User: What chemical problem does this site on the growth inhibitor PemK, from Bacteroidota, pose for an 88-residue minibinder?

Target: MHPRQQSLLHLPISQRDIVEVPFNLPQGVMNHPAIVLSVTEAIEQEEAFIAVMLTTDDTEDQYSFEIRKGMLNKDMPKKCQARLHLISFFKASQIIPNSNLNYQIRHDRFKDLIKRINQVTFGIE

Starting binder: QLEPNEEEEEMLRKIKQLIKQIQELKQELDELREELANAGGDSDDEKEDIREEIREAKDEYFDLLQNAFDLKAYFMQNRRERERRERQ

The predicted pose of the binder on its target:
């Protein structure tokens, strides 16, 4: 029954959601959609999360994780990729209003994403 | 793998400095939370003073975390761009 409330005006942020947030990069501060990596319980407690940047740039390199048809709960209008080296910390208040509502990466594909992030971004130490 | 250039070495030093500041502030937060937990007999005003200190320290802690993550992403993007140019 209560899944309806989650699908209509769900304000709380969950793991695997796609939200738009400001990234501070050498090119400047720019808004990008991003996949929320933090577990939902931590987001609720801290009102903050880490997320990995998505882009429509089609550059293919070791940091690319392509978002293919069927990986999300619904397809995005443009082809995009996750940039596995571009992860940042955000306060929930920094989410751009009315952005990327109701997009979420499927759980099995999120596991693949996490494996790639661990290899590429967090195994460098 | 490319050796870090002078700018990248400065970023790495700044990241290390941020991590140390984050650890120190985390310890301060832990001490304040313990102080609040031990304040069972104190007045409401005294407890609220401790809660305000916790809020201020937590705000600073989040700012430091964001700065550290942003600087790491900035560093990684610079290295990716240098790696791309070196392949030419």
């Amino acid at each position: 029954m209560h899944p309806r409330q989650q699908s209509l005006l769900h304000l709380p942020i969950s793991q695997r959601d796609i939200v738009e947030v400001p990234f501070n990069l050498p090119q400047g501060v720019m808004n990008h959609p991003a996949i929320v990596l933090s577990v939902t319980e931590a987001i609720e407690q801290e009102e903050a999360f880490i997320a990995v940047m998505l882009t429509t740039d089609d550059t293919e390199d070791q940091y690319s994780f392509e978002i293919r048809k069927g990986m999300l709960n619904k397809d995005m209008p443009k082809k995009c990729q996750a940039r596995l080296h571009l992860i940042s910390f955000f306060k929930a208040s920094q989410i751009i209003p009315n952005s990327n509502l109701n997009y979420q990466i499927r759980h099995d594909r999120f596991k693949d994403l996490i494996k790639r992030i661990n290899q590429v971004t967090f195994g460098i130490e | 793998q490319l050796e870090p250039n002078e700018e990248e070495e400065e970023m790495l030093r700044k990241i290390k400095q941020l991590i140390k500041q984050i650890q120190e502030l985390k310890q301060e937060l832990d001490e304040l939370r313990e102080e609040l937990a031990n304040a069972g007999g104190d007045s409401d005003d005294e407890k609220e003073d401790i809660r305000e200190e916790i809020r201020e320290a937590k705000d600073e802690y989040f700012d430091l975390l964001q700065n550290a993550f942003d600087l790491k992403a900035y560093f990684m993007q610079n290295r990716r761009e240098r790696e791309r140019r070196e392949r030419q």

Advisor: The binder has to cover a hydrophobic patch while satisfying the charges around it. The target's Ile50 and Phe89 lie in the middle, with Glu46 and Lys91 to one side and Asp61 and Arg83 to the other. The binder's second helix spans them, placing Phe62, Leu65 and Phe69 on the patch and Arg80 by Asp61. All structures and binding effects discussed here come from computation, not measurement.

User: What does F62H do in the first round?

Advisor: It is predicted to weaken binding greatly. The binder's Phe62 rests against the target's Glu46, Ala48, Phe89 and Lys91, and the smaller, more polar histidine yields no reliable bound arrangement. The starting design stays.

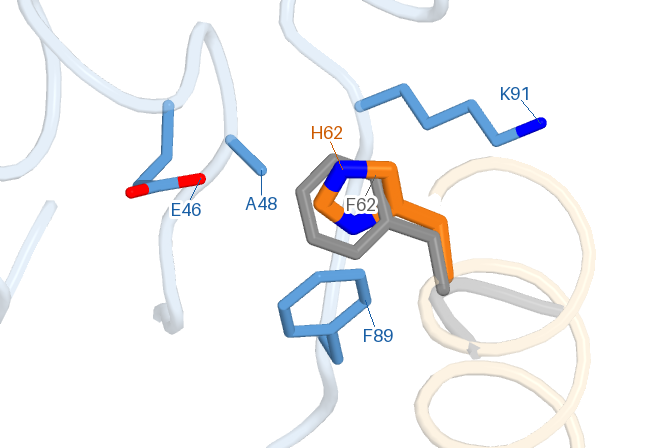
F62H overlaid on the earlier pose near target Glu46 and Phe89, with the old side chain gray, the new one orange and target residues blue. Here and below, any dashes link polar atoms that lie close in one sampled model; the description keeps to bonds found in a majority of the models.

User: And Q66I?

Advisor: This is also predicted to bind far worse. Isoleucine cannot make the hydrogen bonds that Gln66 forms with the target's Gln94 and Phe89 backbone, and the binder's placement becomes uncertain.

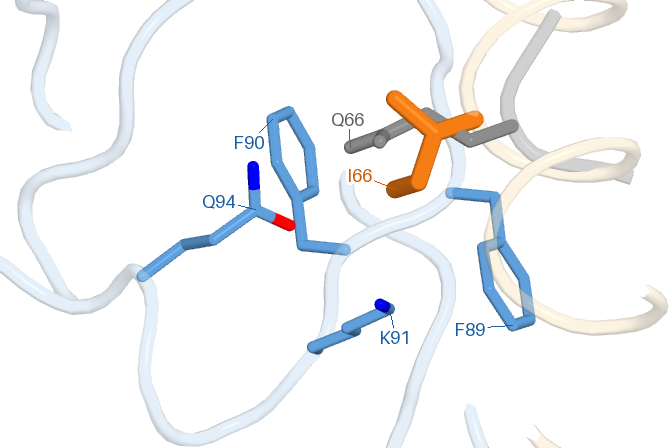
Q66I overlaid on the earlier pose, beside target Phe89, Lys91 and Gln94.

User: What about K58Y, F62Q, L65F and Q66M?

Advisor: Together they are predicted to destabilize the complex severely. They remove Lys58's salt bridge to target Glu46 and alter the side chains around target Phe89. No dependable structure emerges to show which matters most.

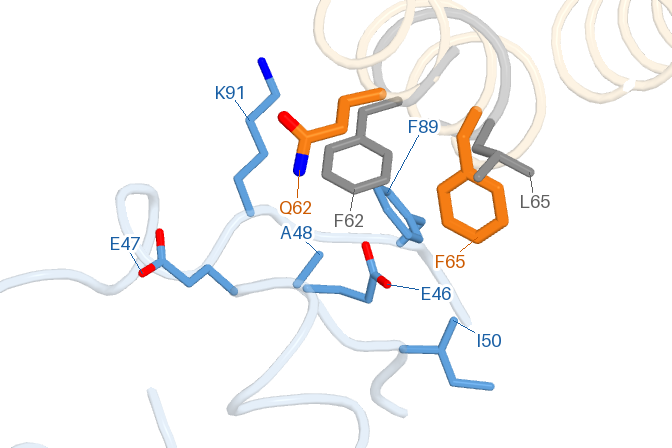
F62Q and L65F overlaid on the earlier pose, near target Glu46, Ile50 and Phe89.

User: How do F62H, Q66I and R80Y fare together?

Advisor: They are predicted to strengthen binding, and this becomes the best design so far. His62 hydrogen-bonds to target Glu46, while Ile66 trades hydrogen bonds for nonpolar contact with target Phe89 and Lys91. Tyr80 replaces the salt bridge to target Asp61 with a hydrogen bond and removes a positive charge beside target Arg83. Elsewhere, binder Lys58 gives up its salt bridge for a hydrogen bond to the target's Gln45 backbone.

Relieved repulsion may explain why edits that hurt separately are tolerated here, but R80Y is not tested alone, so the credit belongs to the combination.

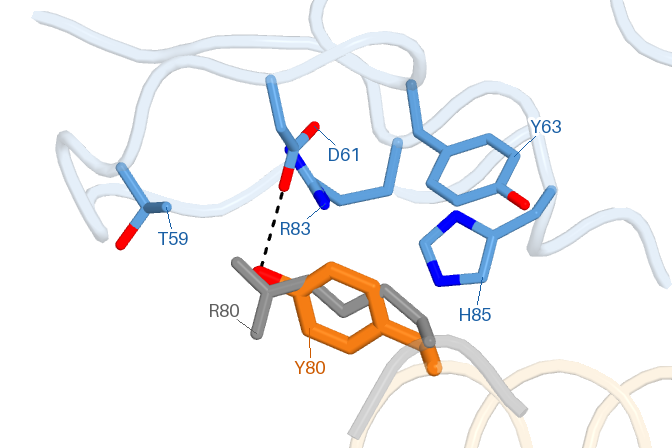
R80Y beside target Asp61, Tyr63 and Arg83.

User: From that design, what do L65T, I66L and R84Q do?

Advisor: The variant is predicted to bind much worse and cannot be placed reliably. Leu65 and Ile66 both cover target Phe89, whereas Arg84 only grazes target Thr59, so disturbed hydrophobic contact is a plausible cause.

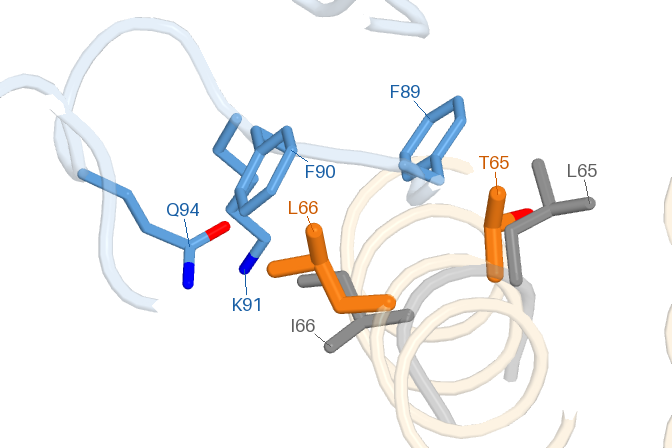
I66L and L65T overlaid on the earlier pose, near target Phe89 and Lys91.

User: And R33Y, Q77F and E83W?

Advisor: They are predicted to weaken binding sharply, leaving the new contacts uncertain. Arg33, on the binder's first helix, normally pairs with target Glu46, and Gln77 hydrogen-bonds to target His85. Their replacements cannot reproduce those interactions. Binder Glu83 has no stable contact to lose.

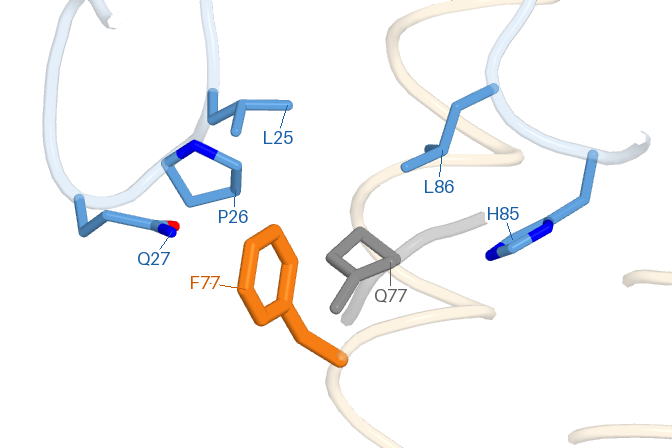
Q77F beside target Pro26, His85 and Leu86.

User: What happens with F69M, Y74F and Y80D?

Advisor: The set is predicted to destabilize the complex greatly, with no clear docking. It takes Phe69's ring off the central patch, removes Tyr74's hydroxyl near target Leu25 and Pro26, and puts a negative charge by target Asp61. Any of these could contribute.

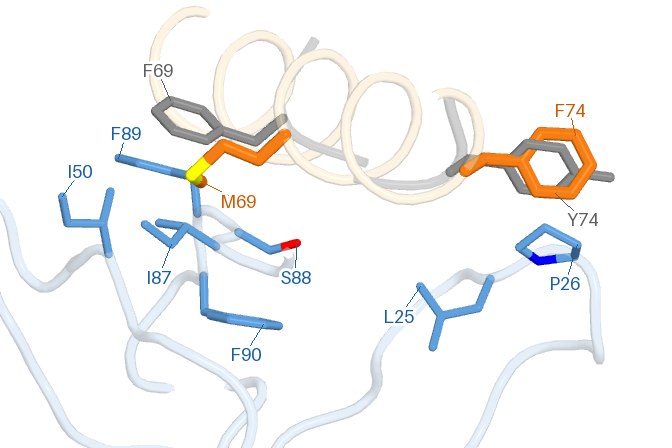
F69M and Y74F overlaid on the earlier pose, near target Pro26, Ile50 and Phe89.

User: What about Y80N alone?

Advisor: It is predicted to bind better and is carried forward. Asn80 keeps the hydrogen bond to target Asp61 and the contact with Tyr63, which binder Met76 now also reaches. A compact, neutral amide may satisfy the aspartate while leaving its neighbors room. The gain comes despite binder Arg84 now lying near target Arg83.

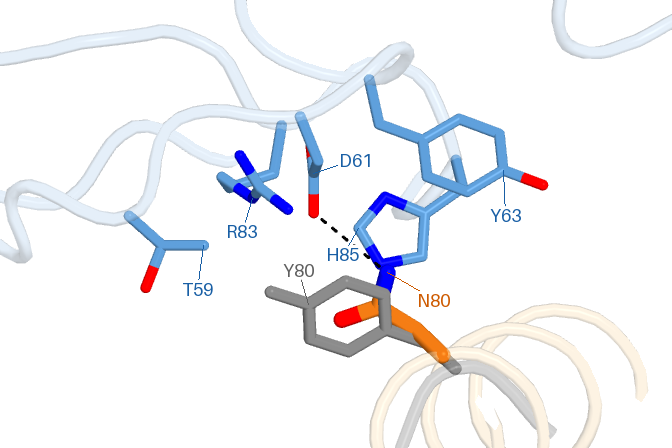
Y80N beside target Asp61, Tyr63 and Arg83.

User: How about L25K, R55Y, K72R and Y74K?

Advisor: This round is predicted to stabilize the complex, and all four edits join the best design so far. Tyr55 gains contact with target Arg4. Where Lys72 only skims target Thr121, Arg72 hydrogen-bonds to the target's His85 backbone. Lys74 retains the tyrosine's contacts with target Leu25 and Pro26 and adds a hydrogen bond to Asn24, as suits a long carbon chain with a polar tip. Binder Asp59 also gains a salt bridge to target Lys91, while binder Lys25 makes no lasting contact. The individual contributions cannot be separated.

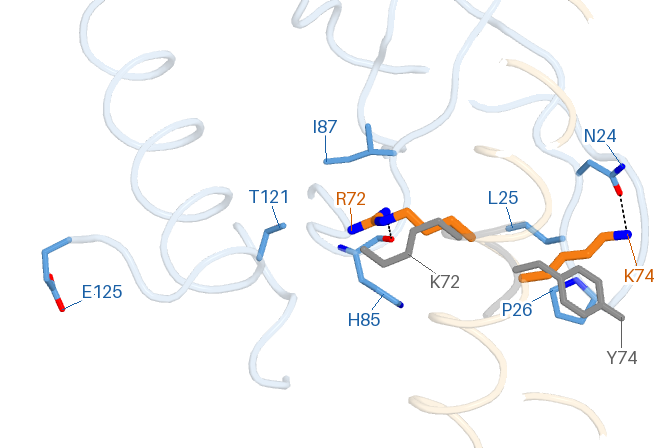
Y74K and K72R beside target Asn24, Leu25, Pro26 and His85.

User: What do I66L, Q77Y and R84K do to that design?

Advisor: They are predicted to weaken binding and are dropped. Leu66 only brushes target Phe89, Lys84 loses the arginine's salt bridge to target Asp61, and Tyr77 hydrogen-bonds to target Gln27 instead of His85. Binder Arg72 also releases His85. The new contacts apparently do not repay these losses.

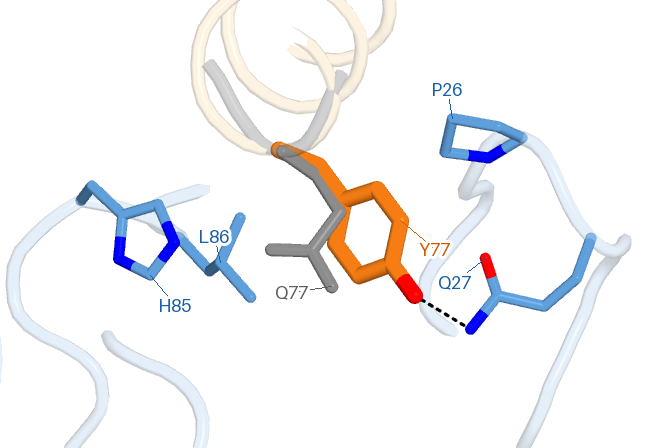
Q77Y beside target Pro26, Gln27 and His85.

User: And R33W, D59S, L65W and K74R?

Advisor: This variant is predicted to bind far worse, with no trustworthy placement. It gives up the salt bridges from Arg33 and Asp59 to the target's Glu46 and Lys91, and Trp65 may crowd target Phe89. The effect of Arg74 near target Asn24 is unclear.

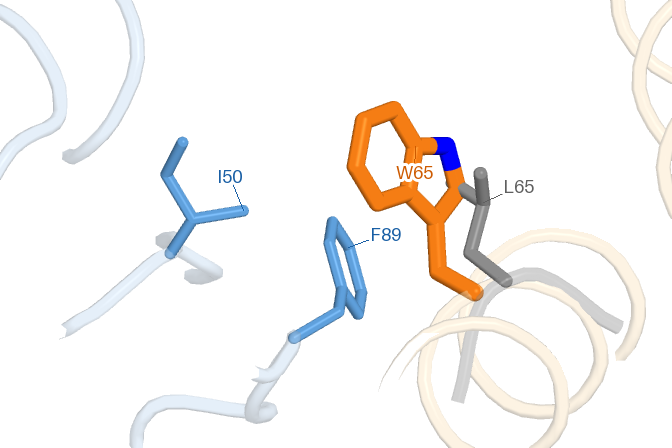
L65W overlaid on the earlier pose, near target Ile50 and Phe89.

User: What about L65I, K74W and N80R?

Advisor: They are predicted to destabilize the complex strongly. Ile65 still meets target Phe89, but Trp74 loses the hydrogen bond to target Asn24, and binder Gln77 slips off target Pro26 and Leu86. Arg80 regains its salt bridge to target Asp61, along with a possibly repulsive approach to Arg83.

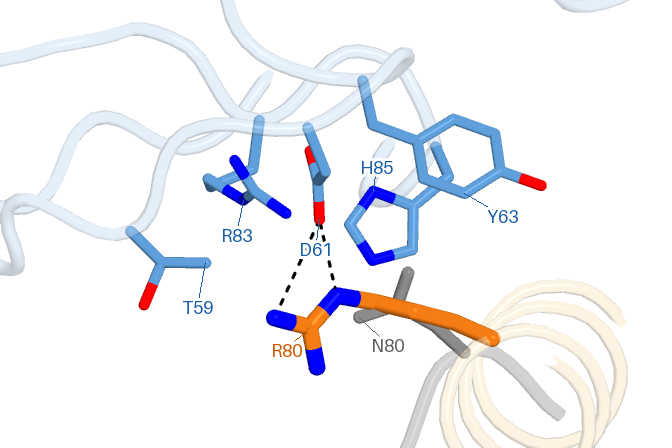
N80R beside target Asp61, Tyr63 and Arg83.

User: What if K74W and N80R come with E52D and I66G?

Advisor: That combination is predicted to bind much worse too. Trp74 again loses target Asn24, and Arg80 again sits near target Arg83. The shorter Asp52 loses the glutamate's hydrogen bond to target His2, while Gly66 has no side chain to cover target Phe89 and may loosen the helix.

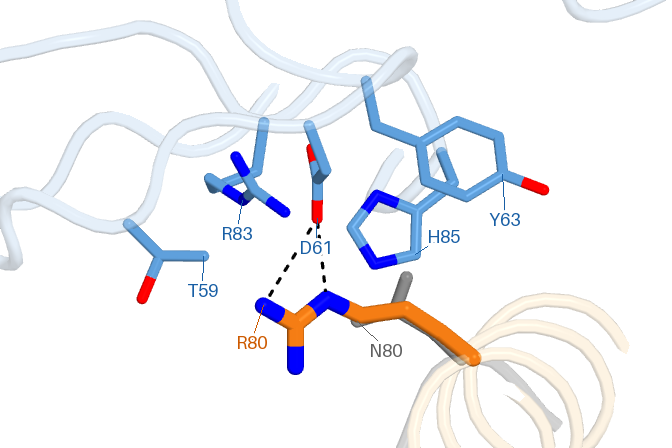
N80R with target Thr59, Asp61, Tyr63 and Arg83.

User: How does Q77E fare?

Advisor: It is predicted to leave binding about unchanged, so Gln77 stays. Glutamate has nearly the same shape, and it preserves both the hydrogen bond to target His85 and the contacts with Pro26 and Leu86. Shape and hydrogen bonding seem to matter more than charge here.

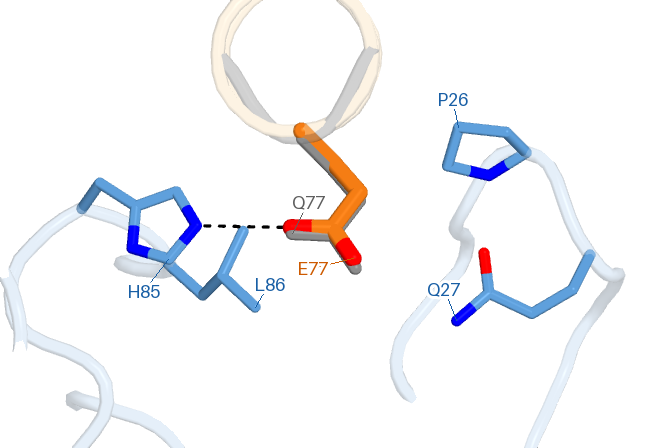
Q77E beside target Pro26, His85 and Leu86.

User: And F69I?

Advisor: This edit alone is predicted to weaken binding greatly. Phe69 lies across the target's Ile50, Ile87, Ser88 and Phe89. A shorter, branched side chain probably cannot span that surface, and the variant finds no convincing fit.

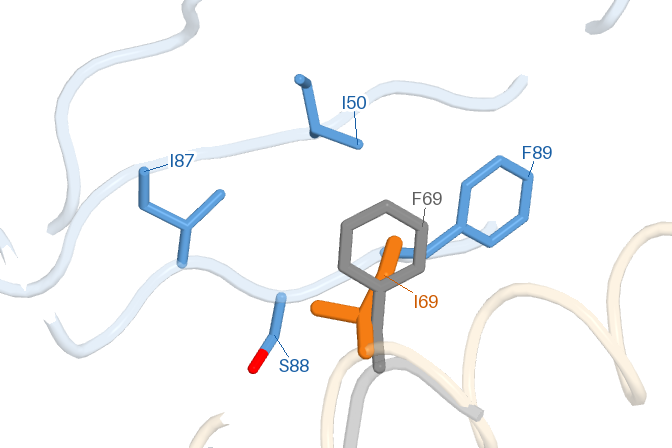
F69I overlaid on the earlier pose, near target Ile50, Ile87, Ser88 and Phe89.

User: What do I66V, D70V, A73L and R84F do?

Advisor: They are predicted to destabilize the complex severely, leaving its arrangement unresolved. Val66 offers target Phe89 less surface, Val70 puts a nonpolar group by target Asn24, and Phe84 cannot form a salt bridge with target Asp61. Leucine may also be too large where Ala73 lightly touches the target.

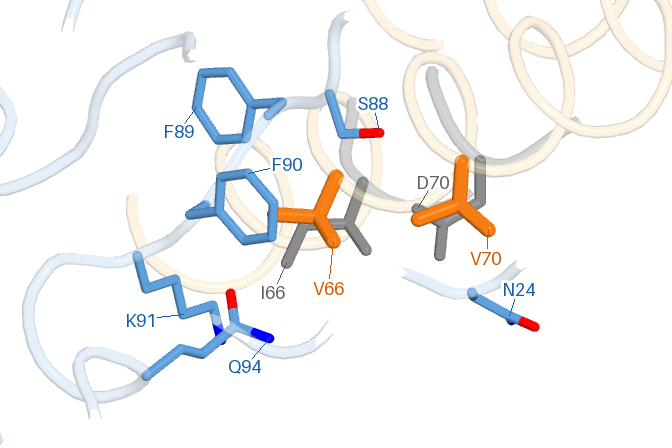
I66V and D70V overlaid on the earlier pose, near target Asn24, Ser88 and Phe89.

User: What about D70Y?

Advisor: It is predicted to bind far worse, without a reliable docking. Asp70 simply rests against target Asn24, which does not explain so large an effect, though the bulky ring may not fit.

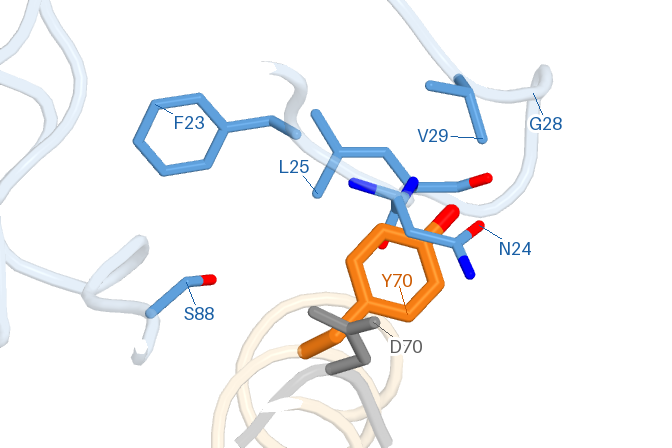
D70Y overlaid on the earlier pose, near target Asn24, Leu25 and Ser88.

User: And R33A, E48N, Y55F and F69Y?

Advisor: These are predicted to weaken binding sharply, and the new contacts cannot be assigned. Ala33 cannot pair with target Glu46, Phe55 lacks the tyrosine's hydroxyl near target Arg4, and Tyr69 may bury a hydroxyl in the hydrophobic patch. Binder Glu48 has no consistent target contact. No single cause is isolated.

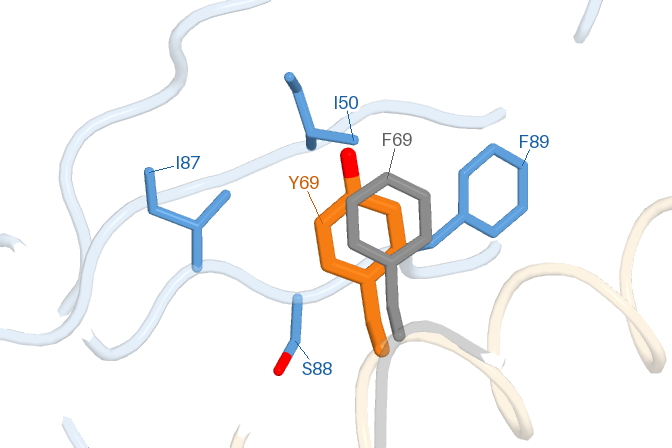
F69Y overlaid on the earlier pose, near target Ile50, Ile87 and Phe89.

User: Which design is best overall?

Advisor: The design from the ninth round, which is predicted to bind far better than the start, with a confidently modelled interface. It carries L25K, R55Y, F62H, Q66I, K72R, Y74K and R80N.

Final binder: QLEPNEEEEEMLRKIKQLIKQIQEKKQELDELREELANAGGDSDDEKEDIREEIYEAKDEYHDLLINAFDLRAKFMQNRNERERRERQ

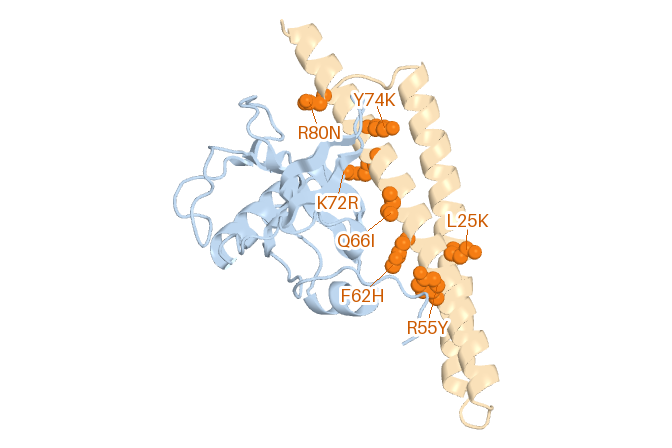
The final complex, with the target pale blue, the binder pale orange and side chains that differ from the start as orange spheres.

User: What does this target want from a binder?

Advisor: The predictions favor a helix with a closely fitted hydrophobic center: the ring of Phe69 over the target's Ile50 and Ile87 to Phe89, with aliphatic Leu65 and Ile66 against Phe89.

Around that center they favor hydrogen bonds, from binder His62 to target Glu46, Arg72 and Gln77 to target His85, Lys74 to target Asn24, and a small, neutral Asn80 to target Asp61. Glutamate serves about equally well at position 77. Complementary charges line the rim, with Arg33 facing target Glu46, Asp59 and Asp63 facing target Lys91, and Arg84 facing target Asp61.

They disfavor isoleucine in place of the ring at 69 and a bulky tyrosine at 70. Less certainly, since these come with other edits, they disfavor aromatics at 77, arginine or aspartate at 80, and removal of the rim's salt bridges. His62 and Ile66 depend on context: each alone is predicted to weaken binding in the starting design, and they are favored only together, alongside a change at position 80.